User: The target is a Streptococcus YcxB-like C-terminal domain-containing protein: MQDLESTFTFEEDHVTVTTKRGTLTLNYEDITDIYETKYDIFMMTGKNFGNPFVKKDLTEEEIQFIRSLKHKK
The starting minibinder is: PRSYRWYKELYEKLEKEVKEGKITAKEALEIFSKFFAEDAPPAKVFKDEKGNLVIIKKQYDVVKDENELIALFN

The predicted pose of the binder on its target:
Amino acid sequence: MQDLESTFTFEEDHVTVTTKRGTLTLNYEDITDIYETKYDIFMMTGKNFGNPFVKKDLTEEEIQFIRSLKHKK
Amino acid sequence: PRSYRWYKELYEKLEKEVKEGKITAKEALEIFSKFFAEDAPPAKVFKDEKGNLVIIKKQYDVVKDENELIALFN
Repeated sequence: MQDLESTFTFEEDHVTVTTKRGTLTLNYEDITDIYETKYDIFMMTGKNFGNPFVKKDLTEEEIQFIRSLKHKK
Repeated sequence: PRSYRWYKELYEKLEKEVKEGKITAKEALEIFSKFFAEDAPPAKVFKDEKGNLVIIKKQYDVVKDENELIALFN
């Protein structure tokens, strides 16, 4: 079992990503896109980099919140 | 759950099929996304004391390798 666990905390103008190795700040203005499939919602932070969140783990309200991040630029 | 190498091979196949026009980038992402959703352990989702949405997820982060990227089909 890998010991990689990431905590995403969605604050007012940024997401804080915390692992055992440290903390990274992702400003909402730096989100390049929000992609969505039937199964996942992807928060893109680079041309080819994204953070997938599995939709079945989220309420519709939480999914809509993540969708809204696309427009906070 | 499926290995990193399995996902790399899937990605390369899907990328080729998109370049050849056999499938769209959206179709390729949907295929990739389905397997990831099957393999990912359930996330822990809650609000902290300040009301911030918190998502804790484990393993199979598809962006762990510097050369492996999700949603590359656009």
How does it sit?

Reply: Its second strand pairs with the target backbone from Leu4 to Phe10. Helix 2 lies across target Thr37, Tyr39, Asp40 and Phe42, while helix 3 reaches target Phe49. All structures and binding effects here are computed, not measured, and may be mistaken.

User: What about Phe36Arg+Lys47Arg in the binder? Phe36, in helix 2, rests on target Pro52 and Val54; Lys47 has no lasting partner.

Reply: Predicted affinity is higher, so this mutant becomes the template for further mutations. Arg36 forms a salt bridge with target Asp40, plausibly contributing more than Arg47, which only grazes target Glu61.

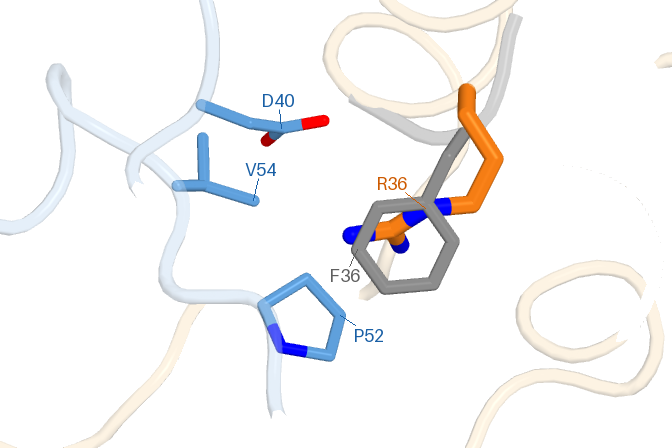
Phe36Arg, old side chain gray and new orange, with target Asp40, Pro52 and Val54 in blue. Throughout, dashed lines are the polar contacts of just the one model drawn; the text counts only contacts that most of the models share.

User: And Lys57Val+Asn67Leu? Strand residue Lys57 meets target Ser6, Phe8, Pro52 and Phe53; Asn67, in helix 3, meets target Asn48 through Gly50.

Reply: The pair is computed to be favorable and is carried forward. Val57 retains target Ser6 and Phe8, while Leu67 reaches target Met44. That hydrophobic contact may outweigh those lost.

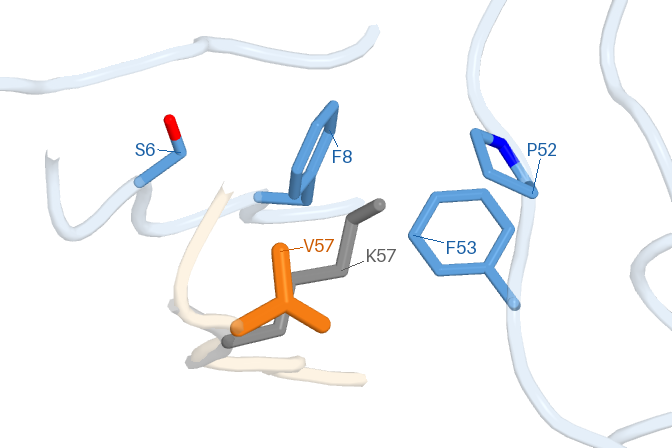
Lys57Val with target Ser6, Phe8, Pro52 and Phe53.

User: Lys34Phe+Gln59Lys+Ile70Lys? Lys34 touches target Tyr39, Gln59 pairs with target Leu4, and Ile70 nestles against target Tyr35, Phe42 and Met44.

Reply: Predicted affinity is lower, so the template stays. The first two positions keep their partners, but Lys70 leaves its hydrophobic patch, which probably suits a charge poorly.

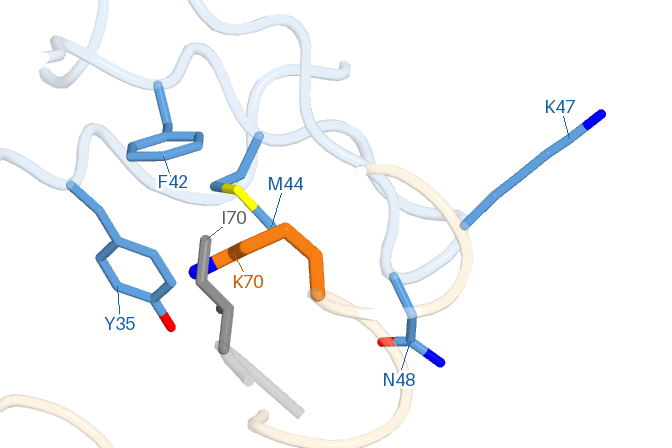
Ile70Lys with target Tyr35, Phe42 and Met44.

User: How about Lys34Tyr+Ala37Asp+Leu53Pro? On the target, Lys34 meets Tyr39, Ala37 meets Val54 and Lys56, and Leu53 meets Phe10, Glu62 and Phe65.

Reply: This is computed to be strongly unfavorable. Tyr34 keeps its partner, but Asp37 approaches target Asp40, and Pro53 retains only target Phe10. Charge repulsion and reduced packing could both contribute.

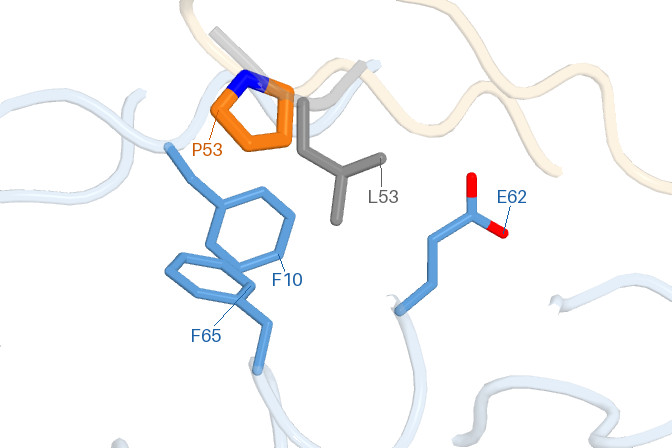
Leu53Pro with target Phe10, Glu62 and Phe65.

User: Ser33Trp+Glu68Asn? Ser33 hydrogen-bonds to target Thr37, and Glu68 to target Asn48.

Reply: Predicted affinity is far lower. Both bonds vanish, Trp33 presses against target Phe42 and Pro52, and binder Arg36 loses its salt bridge. The large ring seems to disrupt a polar site that fits serine.

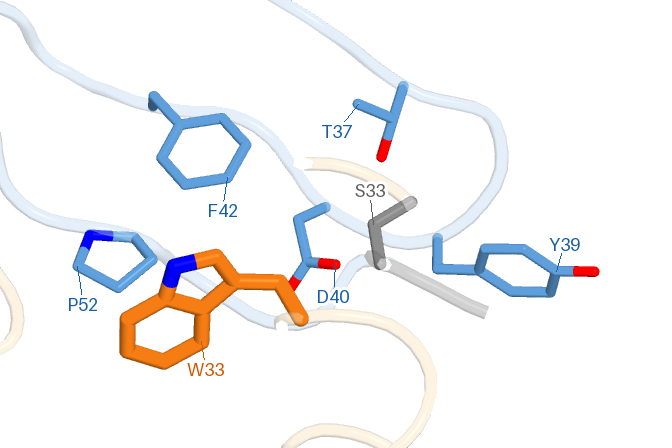
Ser33Trp with target Thr37, Asp40, Phe42 and Pro52.

User: What of Lys64Trp+Glu66Ile+Leu67Tyr in helix 3? Lys64 has no stable contact, Glu66 adjoins target Asp40 and Phe42, and Leu67 touches target Met44 and Gly50.

Reply: The combination is computed to be unfavorable. Trp64 stays unengaged and Ile66 removes a like-charge pairing, but Tyr67 trades target Met44 for Phe49, and binder Glu68 loses its hydrogen bond. Those losses may dominate.

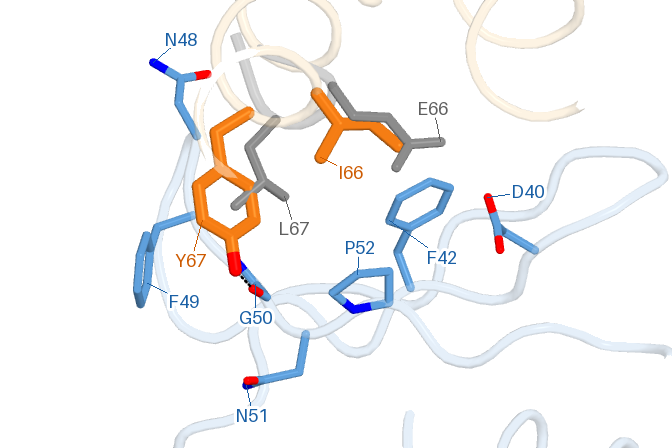
Leu67Tyr+Glu66Ile with target Asp40, Phe42, Phe49 and Gly50.

User: Lys34Val+Ala71Trp? Lys34 lies against target Tyr39, and Ala71 against target Asn48.

Reply: Predicted affinity is much lower. Val34 keeps its contact, while Trp71 reaches target Phe42, Phe49 and Pro52, and helix 2's contacts rearrange. The added bulk may unsettle the neighboring fit.

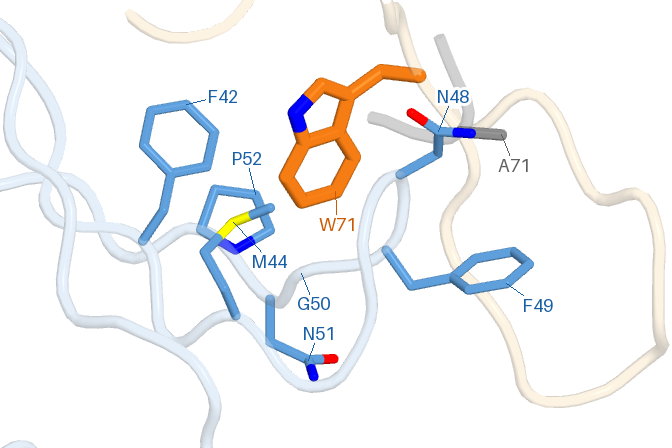
Ala71Trp with target Phe42, Phe49 and Pro52, the old binder overlaid on the new pose.

User: And Ala37Phe+Lys58Pro+Leu67Gln? On the target, Ala37 meets Val54 and Lys56, Lys58 skims Leu4 and Glu5, and Leu67 meets Met44 and Gly50.

Reply: This mutant is computed to be highly unfavorable. Phe37 adds target Tyr39, but Gln67 gives up target Met44. Proline may also strain the pairing strand, though the effects cannot be separated.

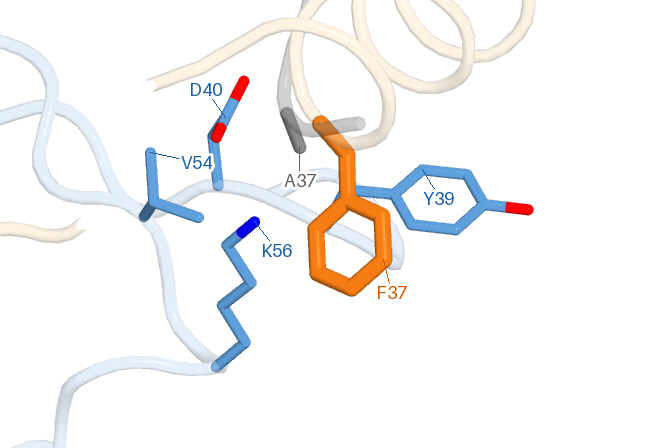
Ala37Phe with target Tyr39, Val54 and Lys56.

User: Glu30Asp+Ile56Tyr? Glu30 contacts target Thr37 and Lys38; Ile56 lies over target Glu5 and Thr7.

Reply: Predicted affinity is about unchanged, and the template stays. Asp30 still bonds to target Lys38's backbone. Tyr56 hydrogen-bonds to target Glu5 but leaves Thr7, perhaps an even trade.

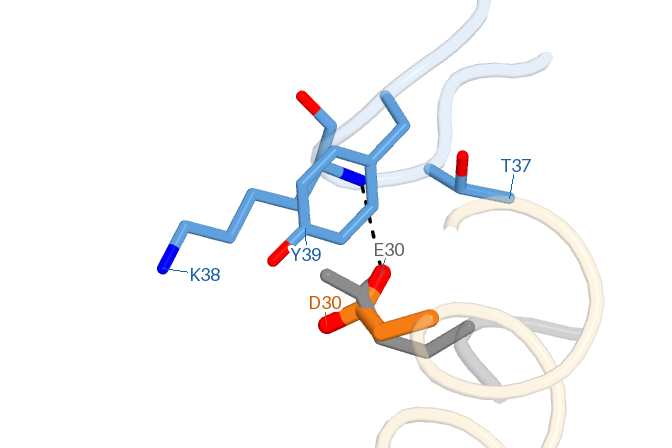
Glu30Asp with target Thr37, Lys38 and Tyr39.

User: What about Val57Lys+Asp65Phe+Glu66Gln? Val57 meets target Ser6 and Phe8, Asp65 has no regular partner, and Glu66 adjoins target Asp40 and Phe42.

Reply: Predicted affinity is higher, making this the template. Lys57 regains target Phe53 and the Pro52 backbone, while binder Phe65 stays unengaged. Gln66 hydrogen-bonds to target Asp40, plausibly turning repulsion into attraction, although its contribution is not isolated.

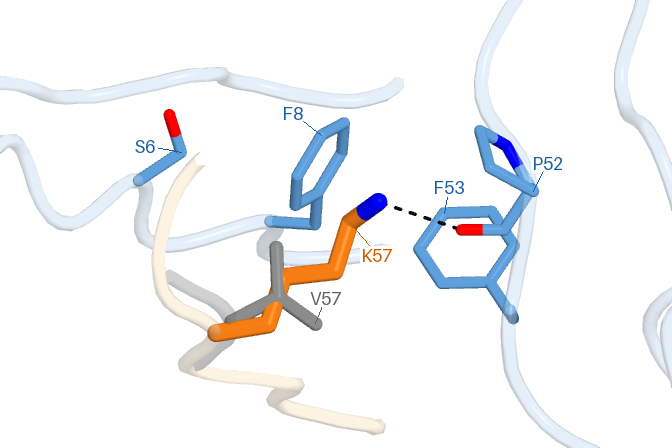
Val57Lys with target Ser6, Phe8, Pro52 and Phe53.

User: Arg36Gln+Ala43Gln? Arg36 bridges to target Asp40, and loop residue Ala43 bonds through its backbone to target Asp57.

Reply: The pair is computed to be roughly neutral and is not kept. The bridge disappears, while Gln43 adds hydrogen bonds to target Val54 and Asp57. Either these compensate, or neither change matters much.

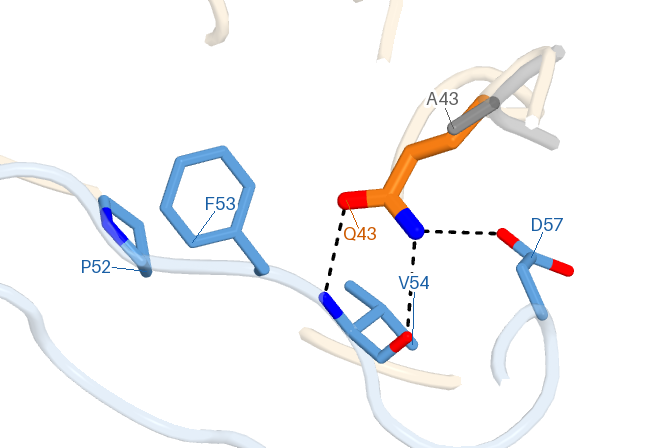
Ala43Gln with target Phe53, Val54 and Asp57.

User: And Arg36Gln+Ala40Ser? Arg36 has that same bridge, and loop residue Ala40 brushes target Val54.

Reply: Predicted affinity again hardly moves. Ser40 adds nothing to replace the lost bridge, suggesting that the bridge is dispensable in this template.

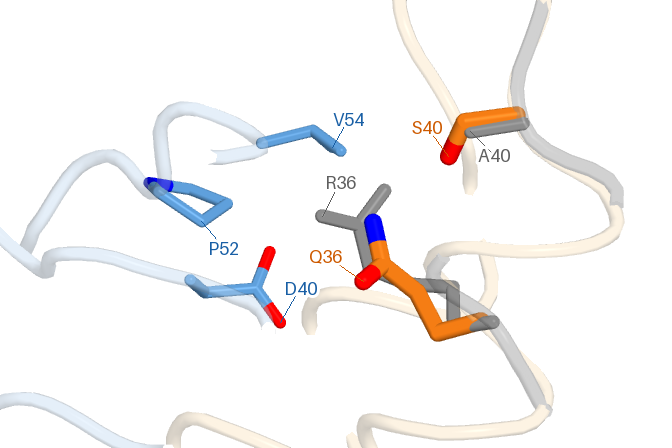
Arg36Gln+Ala40Ser with target Asp40, Pro52 and Val54.

User: Glu38Lys+Leu67Ile? Glu38 grazes target Lys56; Leu67 sits against target Met44 and Gly50.

Reply: This is computed to be about neutral, leaving the template in place. Lys38 remains peripheral, and Ile67 keeps both partners while adding target Asn48, so a similar hydrophobic side chain apparently serves.

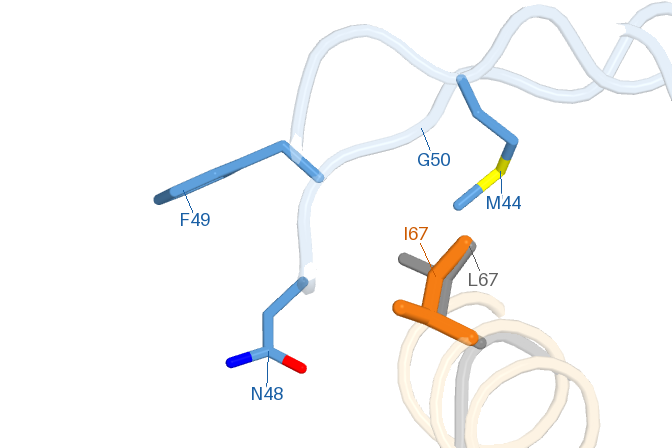
Leu67Ile with target Met44, Asn48 and Gly50.

User: How about Arg36Asp+Leu53Glu? Arg36 pairs with target Asp40, and Leu53 lies among target Phe10, Glu62 and Phe65.

Reply: Predicted affinity is far lower. Asp36 faces target Asp40, and Glu53 faces target Glu62, keeping its backbone bond but losing leucine's packing. Repulsion and lost hydrophobic contact are the likely causes.

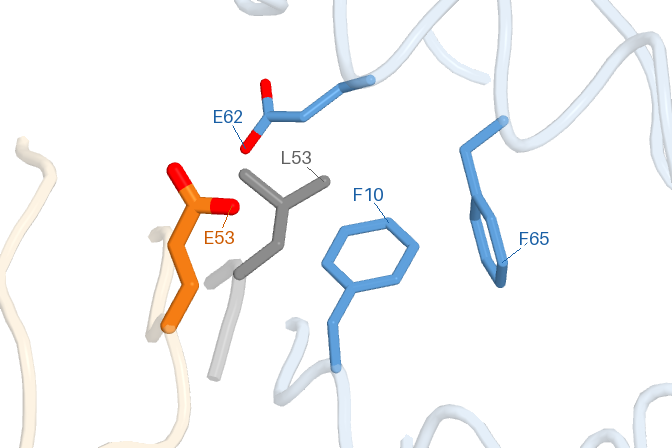
Leu53Glu with target Phe10, Glu62 and Phe65.

User: Ile55Val+Leu67Phe? Ile55's side chain touches target Phe10, Phe53 and Leu58; Leu67 touches target Met44 and Gly50.

Reply: Predicted affinity is similar, so neither is kept. Val55 loses target Phe10 and Leu58, while Phe67 holds target Met44 and spreads onto Phe42, Phe49 and Pro52. Gain and loss may cancel.

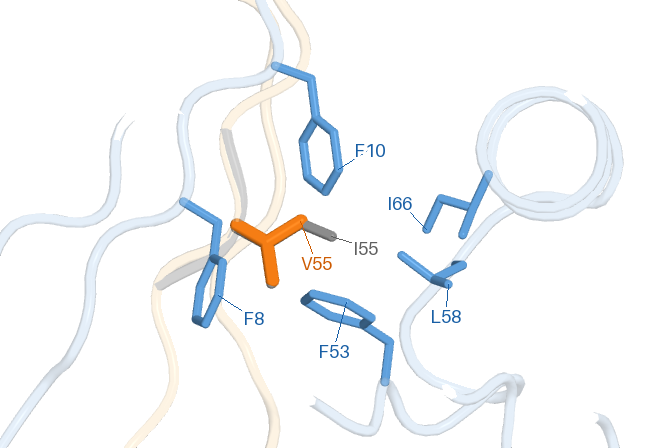
Ile55Val with target Phe10, Phe53 and Leu58.

User: Ala40Val+Lys57Arg? Ala40 skims target Val54; Lys57 meets target Ser6, Phe8, Pro52 and Phe53.

Reply: The mutant is computed to be essentially neutral. Val40 stays marginal, and Arg57 loses target Phe53 but preserves the hydrogen bonds to the target backbone, which may suffice.

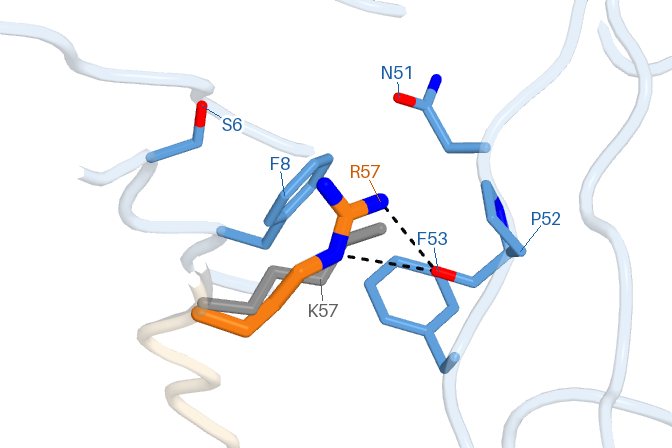
Lys57Arg with target Ser6, Phe8, Pro52 and Phe53.

User: Which design comes out best?

Reply: The template carrying Phe36Arg+Lys47Arg+Asp65Phe+Glu66Gln+Asn67Leu, with predicted affinity far higher than at the start and a confidently modelled interface: PRSYRWYKELYEKLEKEVKEGKITAKEALEIFSKFRAEDAPPAKVFRDEKGNLVIIKKQYDVVKFQLELIALFN

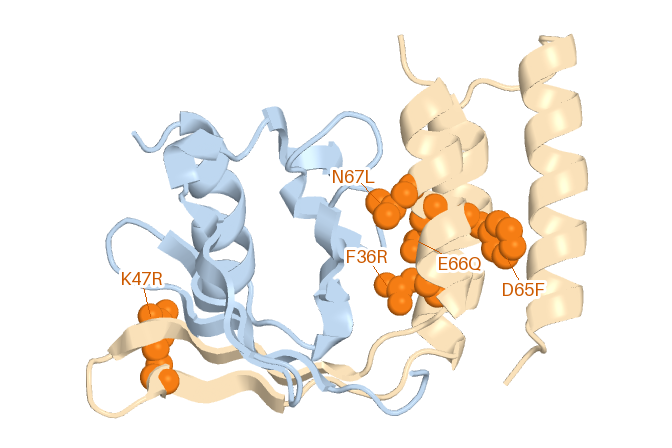
The final complex, target pale blue and binder pale orange, with side chains that differ from the start as orange spheres.

User: What does this target want from a binder?

Reply: The predictions favor a strand paired with target Leu4 through Phe10, with hydrophobic binder Leu53 and Ile55 against the target's phenylalanines and lysine or arginine at 57. In helix 3, they favor Ile70 and leucine, isoleucine or phenylalanine at 67, covering target Met44. Around target Asp40, they favor polar binder residues: a small serine at 33, glutamine at 66, and arginine or glutamine at 36.

They disfavor acids at binder positions 36, 37 and 53, proline in the pairing strand, tryptophan at 33 or 71, tyrosine or glutamine at 67, and lysine at 70. Because the mutations come in groups, each single-position preference remains an inference.